Side-chain swaps in an antibody against CsbD

The target is the bacterial general stress protein CsbD: MSNESKRAEGAAEELGGKIKKGIGQLIGNEQMEAEGAAKELKGEAKQEAAKAAERVKGAIEEATGAIKNRVGHLIDNEQMQAEGRARELKGEARQKANE

The starting antibody Fv, with heavy (HC) and light (LC) chains each numbered sequentially, is: VH: EVQLVESGGGLVQPGGSLRLSCAASGFTVSSYIMHWVRQAPGKGLEWVARIYPNGGTTRYADSVKGRFTISADTSKNTAYLQMNSLRAEDTAVYYCSREAPSIYPYMDVWGQGTLVTVSS VL: DIQMTQSPSSLSASVGDRVTITCRASQDIIRYLAWYQQKPGKAPKLLIYSASTLQSGVPSRFSGSRSGTDFTLTISSLQPEDFATYYCQQNAYSPWTFGQGTKVEIK

In silico complex, binder last:
């Protein structure tokens, strides 16, 4: 592994760490809300509990896609950016379909 | 206080060279992606170049590729834009800006700009 | 390159008016859009990022929205200090590109 590759990897990890902390707080809030909604359901809306779970899954896809895109941006990797954006779009669509 | 100050602009003949400086205070340039953005008189904004000093990665607009070089000196907390083979269409106010440390890129801090005039 | 088509190119408005500026991306950019304000002789200032998130310190009369590839900046009640030129910027694909600007003038 070249020194340039090691420095690029280190820079990506440093910036990614700062981003992960912010996203972790957001994802945690989304998941707690979805779990609370499911626990309150007593057969009144199985569909609403399933939708909440799908929204959490979509939020995770969106966040992880955005992270991948951000890391690709940092290290100037077009393929990583494209894959991250595709996942971000998929997660966004999942959330929208389950409102 | 987070601040960026550009310098090095001026009048230069076509084919000439200039080096712009962007001195940062209140943060460490090595931790941020830094950009140059230019604005021709009476015109809109055009992105020029970016650098992530910690990784050494750079990217340029097609209009300046091969003529401009973005760099950083982390010991001086300063980013640079070396401009060679200047053309009349390079006449603009040149801003440096910092990219925010967030998932979604955007430019959260801007300098006041330095004017480059390329004229015979 | 992604083209950002901003409209209108200029408008005249009075204090208190609701102002709407639009930006259309030539392809899907998700939420990778920012809005900047620029006053004469000054550097641009960030207003909104991620399509709709207000930057700290920006008055709440500013808002951003997205519908597919169409993005909107709204000023709910125009103030004297809001007369400026506004730019959208996509930051999904390199090169990052700006709309051509919308100049908001006093009527």
């Amino acid at each position: 592994m070249s020194n340039e590759s090691k420095r690029a990897e280190g820079a990506a990890e440093e910036l990614g760490g700062k981003i992960k902390k912010g996203i972790g707080q957001l994802i945690g809030n989304e998941q707690m809300e979805a779990e609370g909604a499911a626990k309150e359901l007593k057969g009144e809306a199985k569909q609403e509990a399933a939708k909440a779970a799908e929204r959490v899954k979509g939020a995770i896809e969106e966040a992880t896609g955005a992270i991948k895109n951000r890391v690709g941006h940092l290290i100037d990797n077009e393929q990583m950016q494209a894959e991250g954006r595709a996942r971000e779009l998929k997660g966004e669509a999942r959330q929208k379909a389950n409102e | 206080e987070v601040q960026l100050v550009e310098s090095g602009g001026g009048l230069v003949q076509p084919g000439g060279s200039l080096r712009l400086s962007c001195a940062a205070s209140g943060f460490t340039v090595s931790s941020y992606i830094m950009h140059w953005v230019r604005q021709a008189p009476g015109k809109g904004l055009e992105w020029v170049a970016r650098i992530y000093p910690n990784g050494g990665t750079t990217r340029y607009a097609d209009s300046v590729k091969g003529r401009f070089t973005i760099s950083a000196d982390t010991s001086k907390n300063t980013a640079y834009l070396q401009m060679n083979s200047l053309r009349a269409e390079d006449t603009a106010v040149y801003y440096c800006s910092r990219e925010a440390p967030s998932i979604y890129p955007y430019m959260d801090v801007w300098g006041q700009g330095t004017l480059v005039t390329v004229s015979s | 390159d992604i083209q950002m088509t901003q409209s209108p190119s200029s408008l005249s408005a009075s204090v208190g008016d609701r102002v709407t500026i639009t930006c259309r991306a030539s392809q899907d950019i998700i939420r990778y859009l920012a809005w900047y304000q620029q006053k004469p002789g000054k550097a641009p200032k960030l207003l909104i990022y991620s399509a709709s998130t207000l930057q700290s310190g920006v008055p709440s009369r500013f808002s951003g929205s997205r519908s597919g590839t169409d993005f909107t900046l709204t000023i709910s009640s125009l103030q004297p200090e809001d007369f400026a030129t506004y730019y959208c910027q996509q930051n999904a694909y390199s090169p990052w590109t700006f709309g051509q600007g919308t100049k908001v003038e006093i009527k």

All structures and binding outcomes here are computer predictions, not measurements.

The first mutant, HC Y52E with LC Y93L/S94G, is computed to be unfavorable relative to the starting design, which remains the incumbent. HC Tyr52 originally packs against target Ala11 and Leu74, LC Tyr93 lies against target Arg85 and hydrogen bonds to it, and LC Ser94 has no consistent partner. The mutant cannot be placed reliably, and no single swap can be blamed.

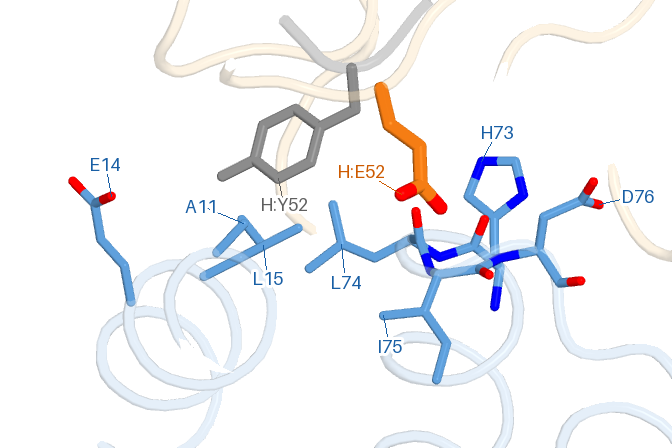
HC Y52E is shown near target Ala11, Leu74 and Asp76, with the old side chain gray, the new one orange and target residues blue. Dashes in these pictures mark polar contacts in a single prediction; a bond that most other predictions lack is treated as absent in the text.

HC R50T is computed to be roughly neutral and is not kept. HC Arg50 forms a salt bridge with target Asp76, rests on His73 and hydrogen bonds to its backbone. Threonine is short and uncharged, but its placement is uncertain, so contacts cannot explain the tolerance.

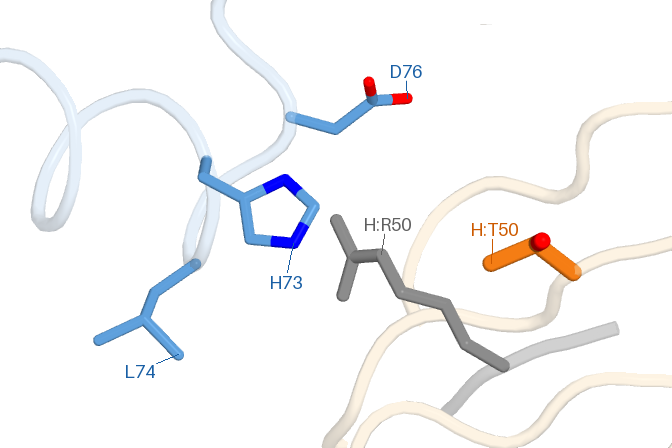
HC R50T is shown with target His73, Leu74 and Asp76.

LC Y32D is computed to be unfavorable. LC Tyr32 hydrogen bonds to target Asn69 and Glu88 and packs against the latter. No dependable structure emerges for the mutant, but aspartate removes the ring and would plausibly repel Glu88.

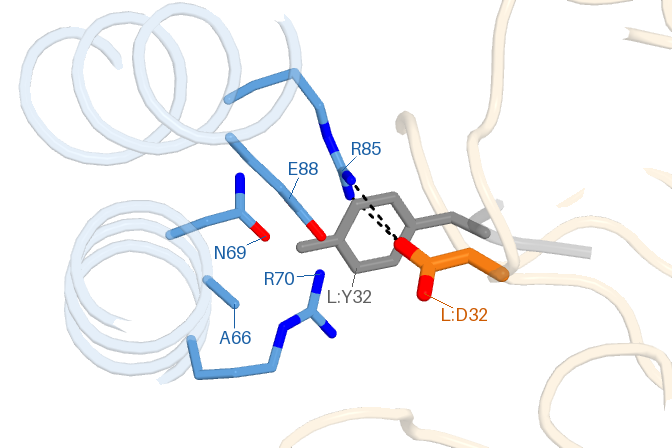
LC Y32D is shown with target Asn69, Arg70, Arg85 and Glu88.

For LC Y32F, the computed effect is also unfavorable. Phenylalanine keeps the ring and lacks only the hydroxyl. Although the binding geometry is again unclear, this suggests that hydrogen bonding to target Asn69 or Glu88 matters.

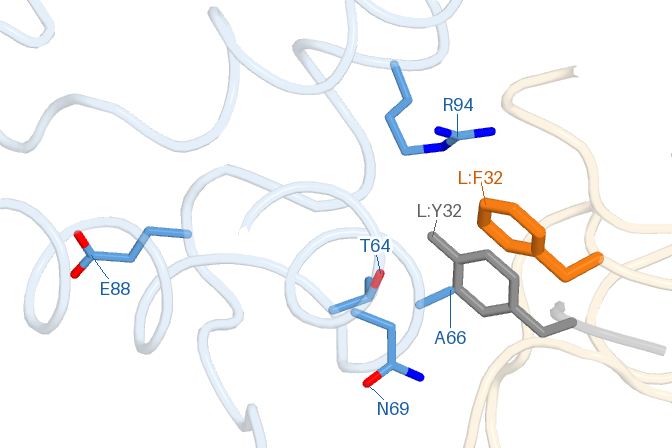
LC Y32F is shown with target Ala66, Asn69 and Glu88.

Combining HC I33N/Y104L with LC R31I is computed to be unfavorable. In the incumbent, HC Ile33 packs against target Leu74, HC Tyr104 hydrogen bonds to Glu88, and LC Arg31 pairs with Glu62. Each swap removes the chemistry behind one contact, but their effects cannot be separated and the resulting arrangement is uncertain.

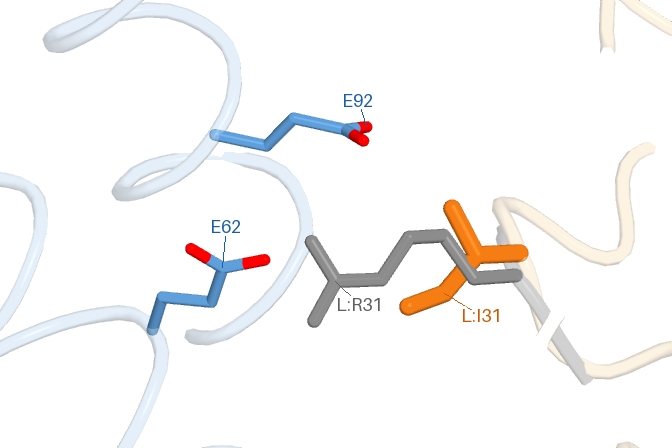
LC R31I is shown with target Glu62 and Glu92.

HC A100Y is computed to make little difference and is set aside. Both residues hydrogen bond to target Arg70 through their own backbone, and the ring adds no contact. Elsewhere, HC Ile103 loses its packing against target Ile23.

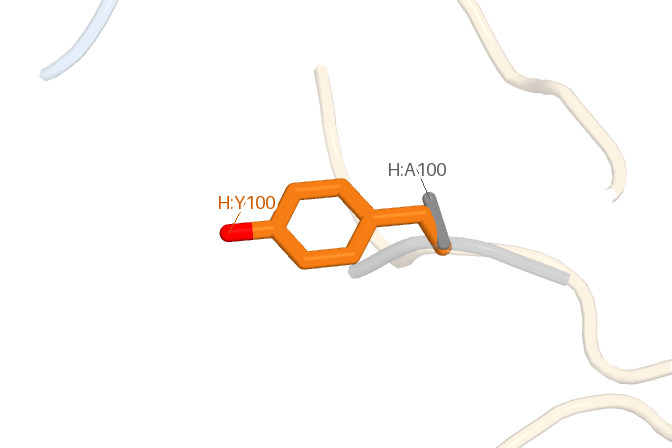
HC A100Y is shown with no target residue near enough to draw.

HC Y52N is computed to be favorable and becomes the incumbent. Tyrosine's packing against target Ala11 and Leu74 gives way to hydrogen bonds from asparagine to Asp76 and the backbone of His73 and Leu74. A small amide seems to suit these polar groups where a target helix ends. HC Thr57 also gains a bond to target Asp76, and HC Tyr104 settles against Ala66. These gains apparently outweigh the lost contacts of HC Arg50 with the target His73 backbone, HC Ile103 with Ile23, and LC Arg31 with Glu62.

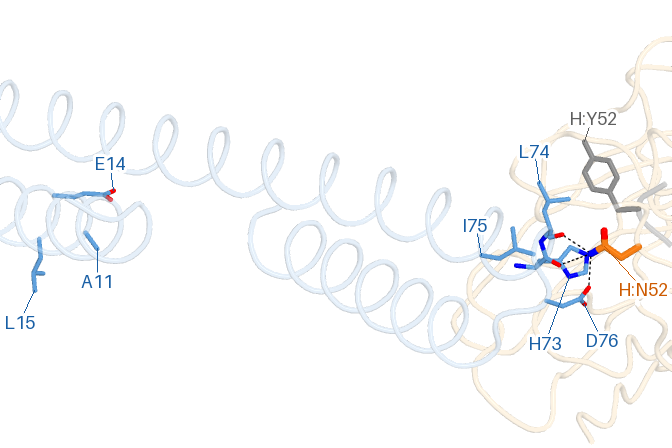
HC Y52N is shown with target Ala11, His73, Leu74 and Asp76.

The computed effect of HC R50K is about neutral, so arginine stays. Lysine keeps the charge but loses the salt bridge to target Asp76 and only grazes His73, while HC Tyr104 loses its bond to Glu88. As with threonine, position 50 appears more tolerant than its contacts suggest.

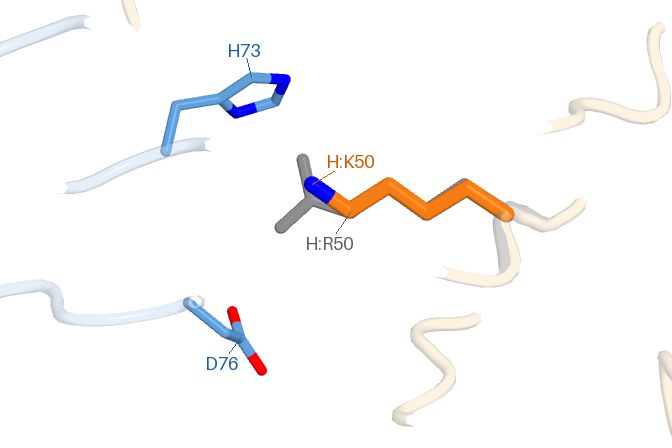
HC R50K is shown with target His73 and Asp76.

HC P101L is computed to be favorable and is carried forward. Proline and leucine both make only glancing contact with target Arg70, and the sole gain is packing of HC Thr57 against Asp76. The contacts do not explain the result, though removing proline may relax the third HC binding loop.

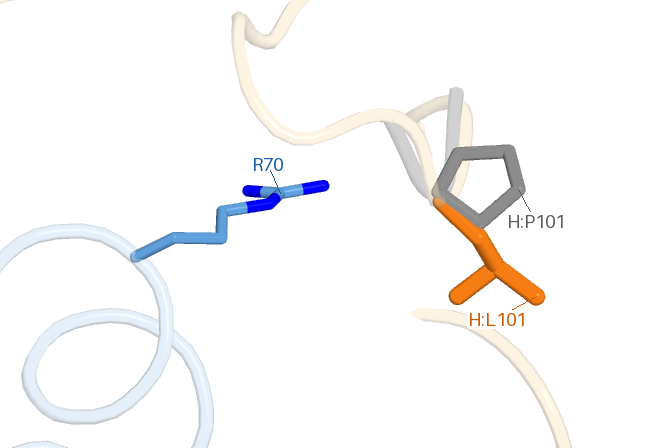
HC P101L is shown with target Arg70.

LC A92N, too, is computed to be favorable and joins the incumbent. Alanine offers only a backbone hydrogen bond to target Arg85. Asparagine keeps it, packs against Arg85 and adds side-chain bonds to both Arg85 and Asn69, while HC Pro105 gains packing against Arg70. An amide can both donate and accept hydrogen bonds, which probably helps it link two target helices.

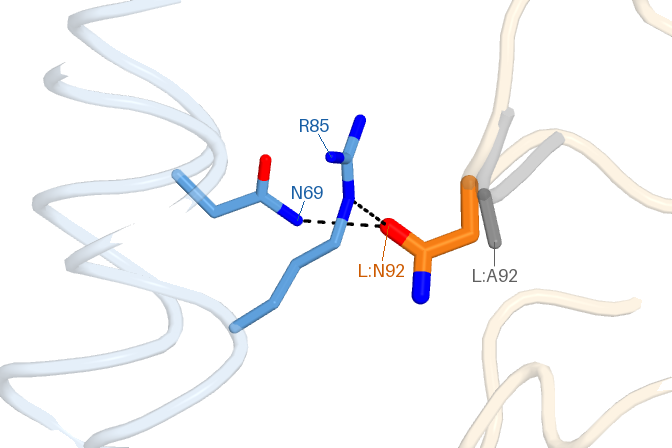
LC A92N is shown with target Asn69 and Arg85.

LC N92D is computed to be strongly unfavorable. Aspartate still packs against target Arg85 and forms a salt bridge with it, but asparagine's hydrogen bonds to Asn69 and Arg85 disappear, as does the bond from HC Tyr104 to Glu88. Backbone bonds gained between HC Asn52 and target His73, and between LC Asp28 and Arg85, do not compensate. A negative charge may fit poorly with target Glu88 nearby.

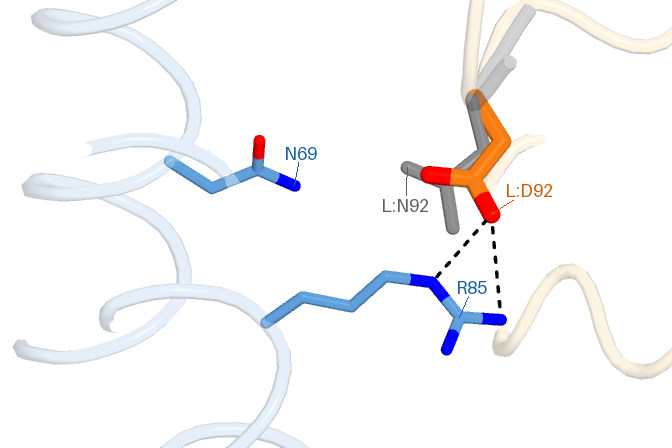
LC N92D is shown with target Asn69 and Arg85.

Together, HC T57V/S102T/I103V are computed to be favorable, and all three enter the incumbent. HC Val57 keeps threonine's packing against target Asp76 without its hydrogen bond. HC Thr102 keeps serine's backbone bond to Arg70, and HC Val103 still rests on Ala66 but no longer reaches Ile67. With no contact gained, the benefit is unexplained and cannot be assigned to one swap.

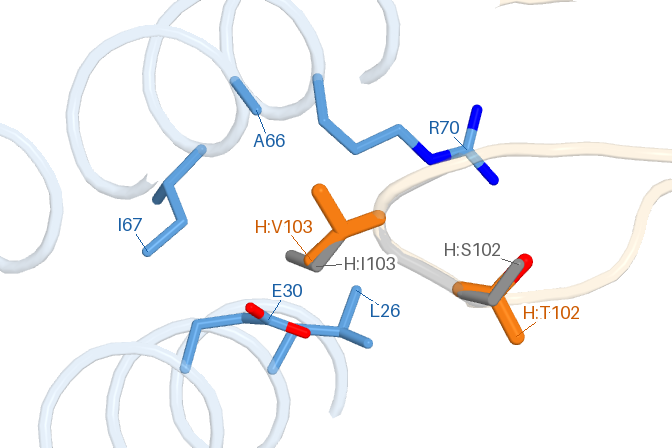
HC S102T/I103V is shown with target Ala66, Ile67 and Arg70.

With HC E99T, the computed result is strongly unfavorable. Glutamate forms a salt bridge with target Arg70 and both packs against and hydrogen bonds to His73, whereas threonine holds neither. HC Leu101 gains packing against target Leu74, but HC Tyr104 leaves Ala66, LC Trp96 leaves His73, and LC Asn92 loses a bond to Arg85. The glutamate's reach and charge seem to organize contacts on both chains.

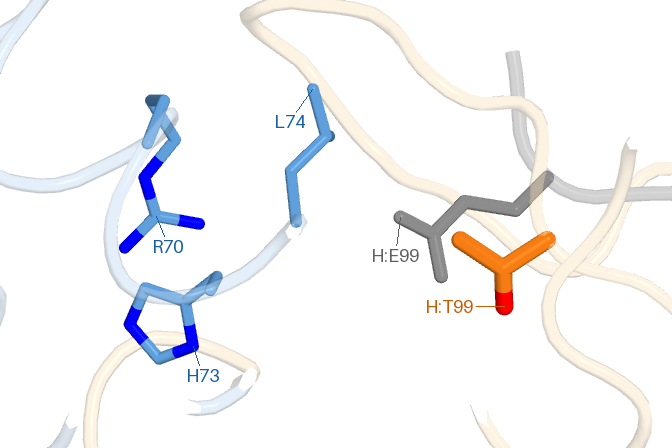
HC E99T is shown with target Arg70, His73 and Leu74.

The mutant HC T102V/V103A with LC Y32P is computed to be strongly unfavorable. HC Val102 retains the backbone bond to target Arg70, but HC Ala103 gives up Ala66 and merely brushes Arg70. LC Pro32 loses tyrosine's contacts with Asn69 and Glu88, while HC Asn52 gains packing against Asp76. The earlier single swaps make LC position 32 a suspect, though it is not isolated here.

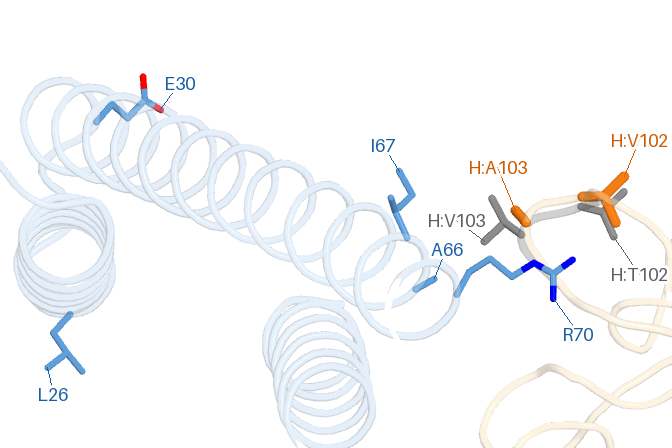
HC T102V/V103A is shown with target Ala66, Ile67 and Arg70.

HC S31D/R59F with LC Y32L is likewise computed to be strongly unfavorable. HC Ser31 has no regular target partner, but phenylalanine cannot reproduce the salt bridge from HC Arg59 to target Asp76, nor leucine the hydrogen bonds of LC Tyr32. Either loss could contribute, and the mutant's position on the target is unresolved.

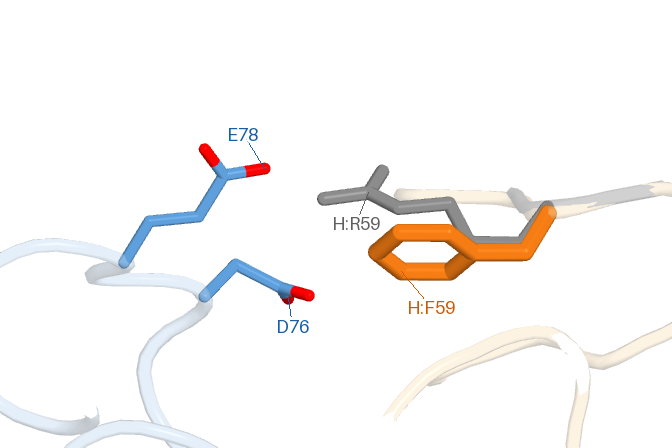
HC R59F is shown with target Asp76 and Glu78.

LC Y32W is computed to leave binding about unchanged, and tyrosine is retained. Tryptophan loses the hydrogen bond to target Asn69 but keeps one to Glu88 and packs across Ala66, Asn69, Arg70 and Glu88. HC Val103 also reaches target Ile67. Since phenylalanine and aspartate both fare worse than tyrosine, this site appears to prefer an aromatic ring bearing a hydrogen bond donor.

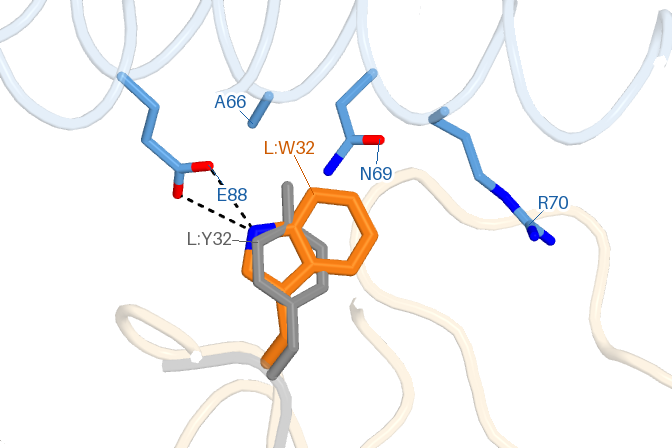
LC Y32W is shown with target Ala66, Asn69, Arg70 and Glu88.

LC N92R is computed to be strongly unfavorable. Arginine stays against target Arg85, with backbone hydrogen bonds, and adds a salt bridge to Glu88, but loses Asn69. HC Tyr104 parts from target Ala66 and Glu88, and HC Arg59 from Asp76, although HC Asn52 gains packing there. Both charges tried at LC position 92 thus form a salt bridge yet fare poorly, perhaps because they disturb the surrounding polar network.

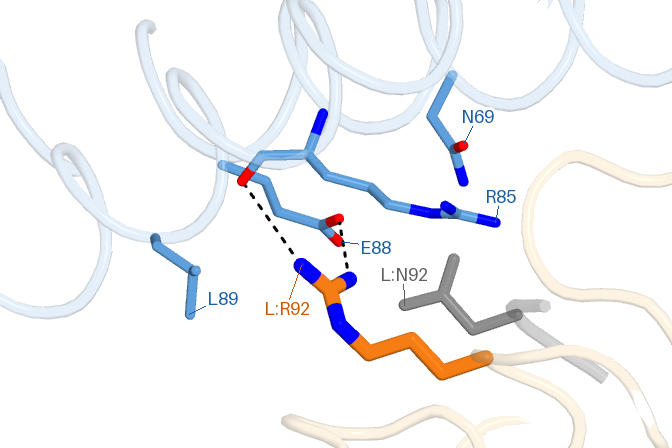
LC N92R is shown with target Asn69, Arg85 and Glu88.

The best design carries HC Y52N/T57V/P101L/S102T/I103V and LC A92N. It is computed to be far more favorable than the start, and its interface is modelled with confidence: VH: EVQLVESGGGLVQPGGSLRLSCAASGFTVSSYIMHWVRQAPGKGLEWVARINPNGGVTRYADSVKGRFTISADTSKNTAYLQMNSLRAEDTAVYYCSREALTVYPYMDVWGQGTLVTVSS VL: DIQMTQSPSSLSASVGDRVTITCRASQDIIRYLAWYQQKPGKAPKLLIYSASTLQSGVPSRFSGSRSGTDFTLTISSLQPEDFATYYCQQNNYSPWTFGQGTKVEIK

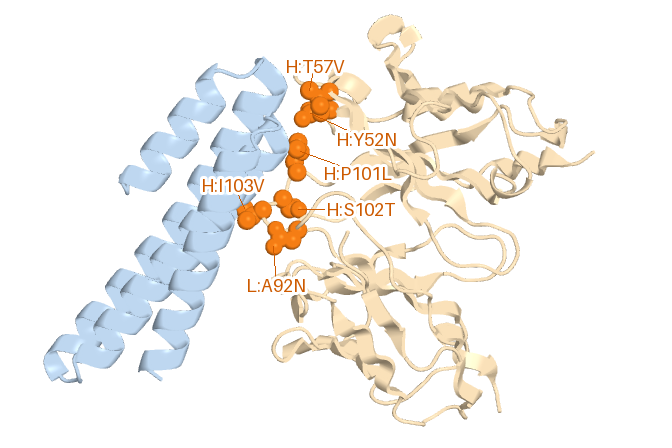
The final complex is shown with the target pale blue, the antibody pale orange and the changed side chains as orange spheres.

Against CsbD, the predictions favor glutamate at HC 99 to hold target Arg70 and His73, and a small neutral amide at HC 52 for Asp76 and the Leu74 backbone. Target Asn69, Arg85 and Glu88 are best met by asparagine at LC 92 and tyrosine or tryptophan at LC 32. The favored third HC loop has Leu101, Thr102 and Val103, binding target Arg70 through its backbone and covering Ala66. HC Val57 and Arg59 meet target Asp76, while HC Ile33 and Tyr104 meet Leu74 and Glu88 respectively, though none is tested alone. HC positions 50 and 100 tolerate the swaps tried.

The predictions argue against trading HC Glu99 for a short neutral residue, stripping the ring or the donor from LC 32, and placing either charge at LC 92, even where it makes a new salt bridge.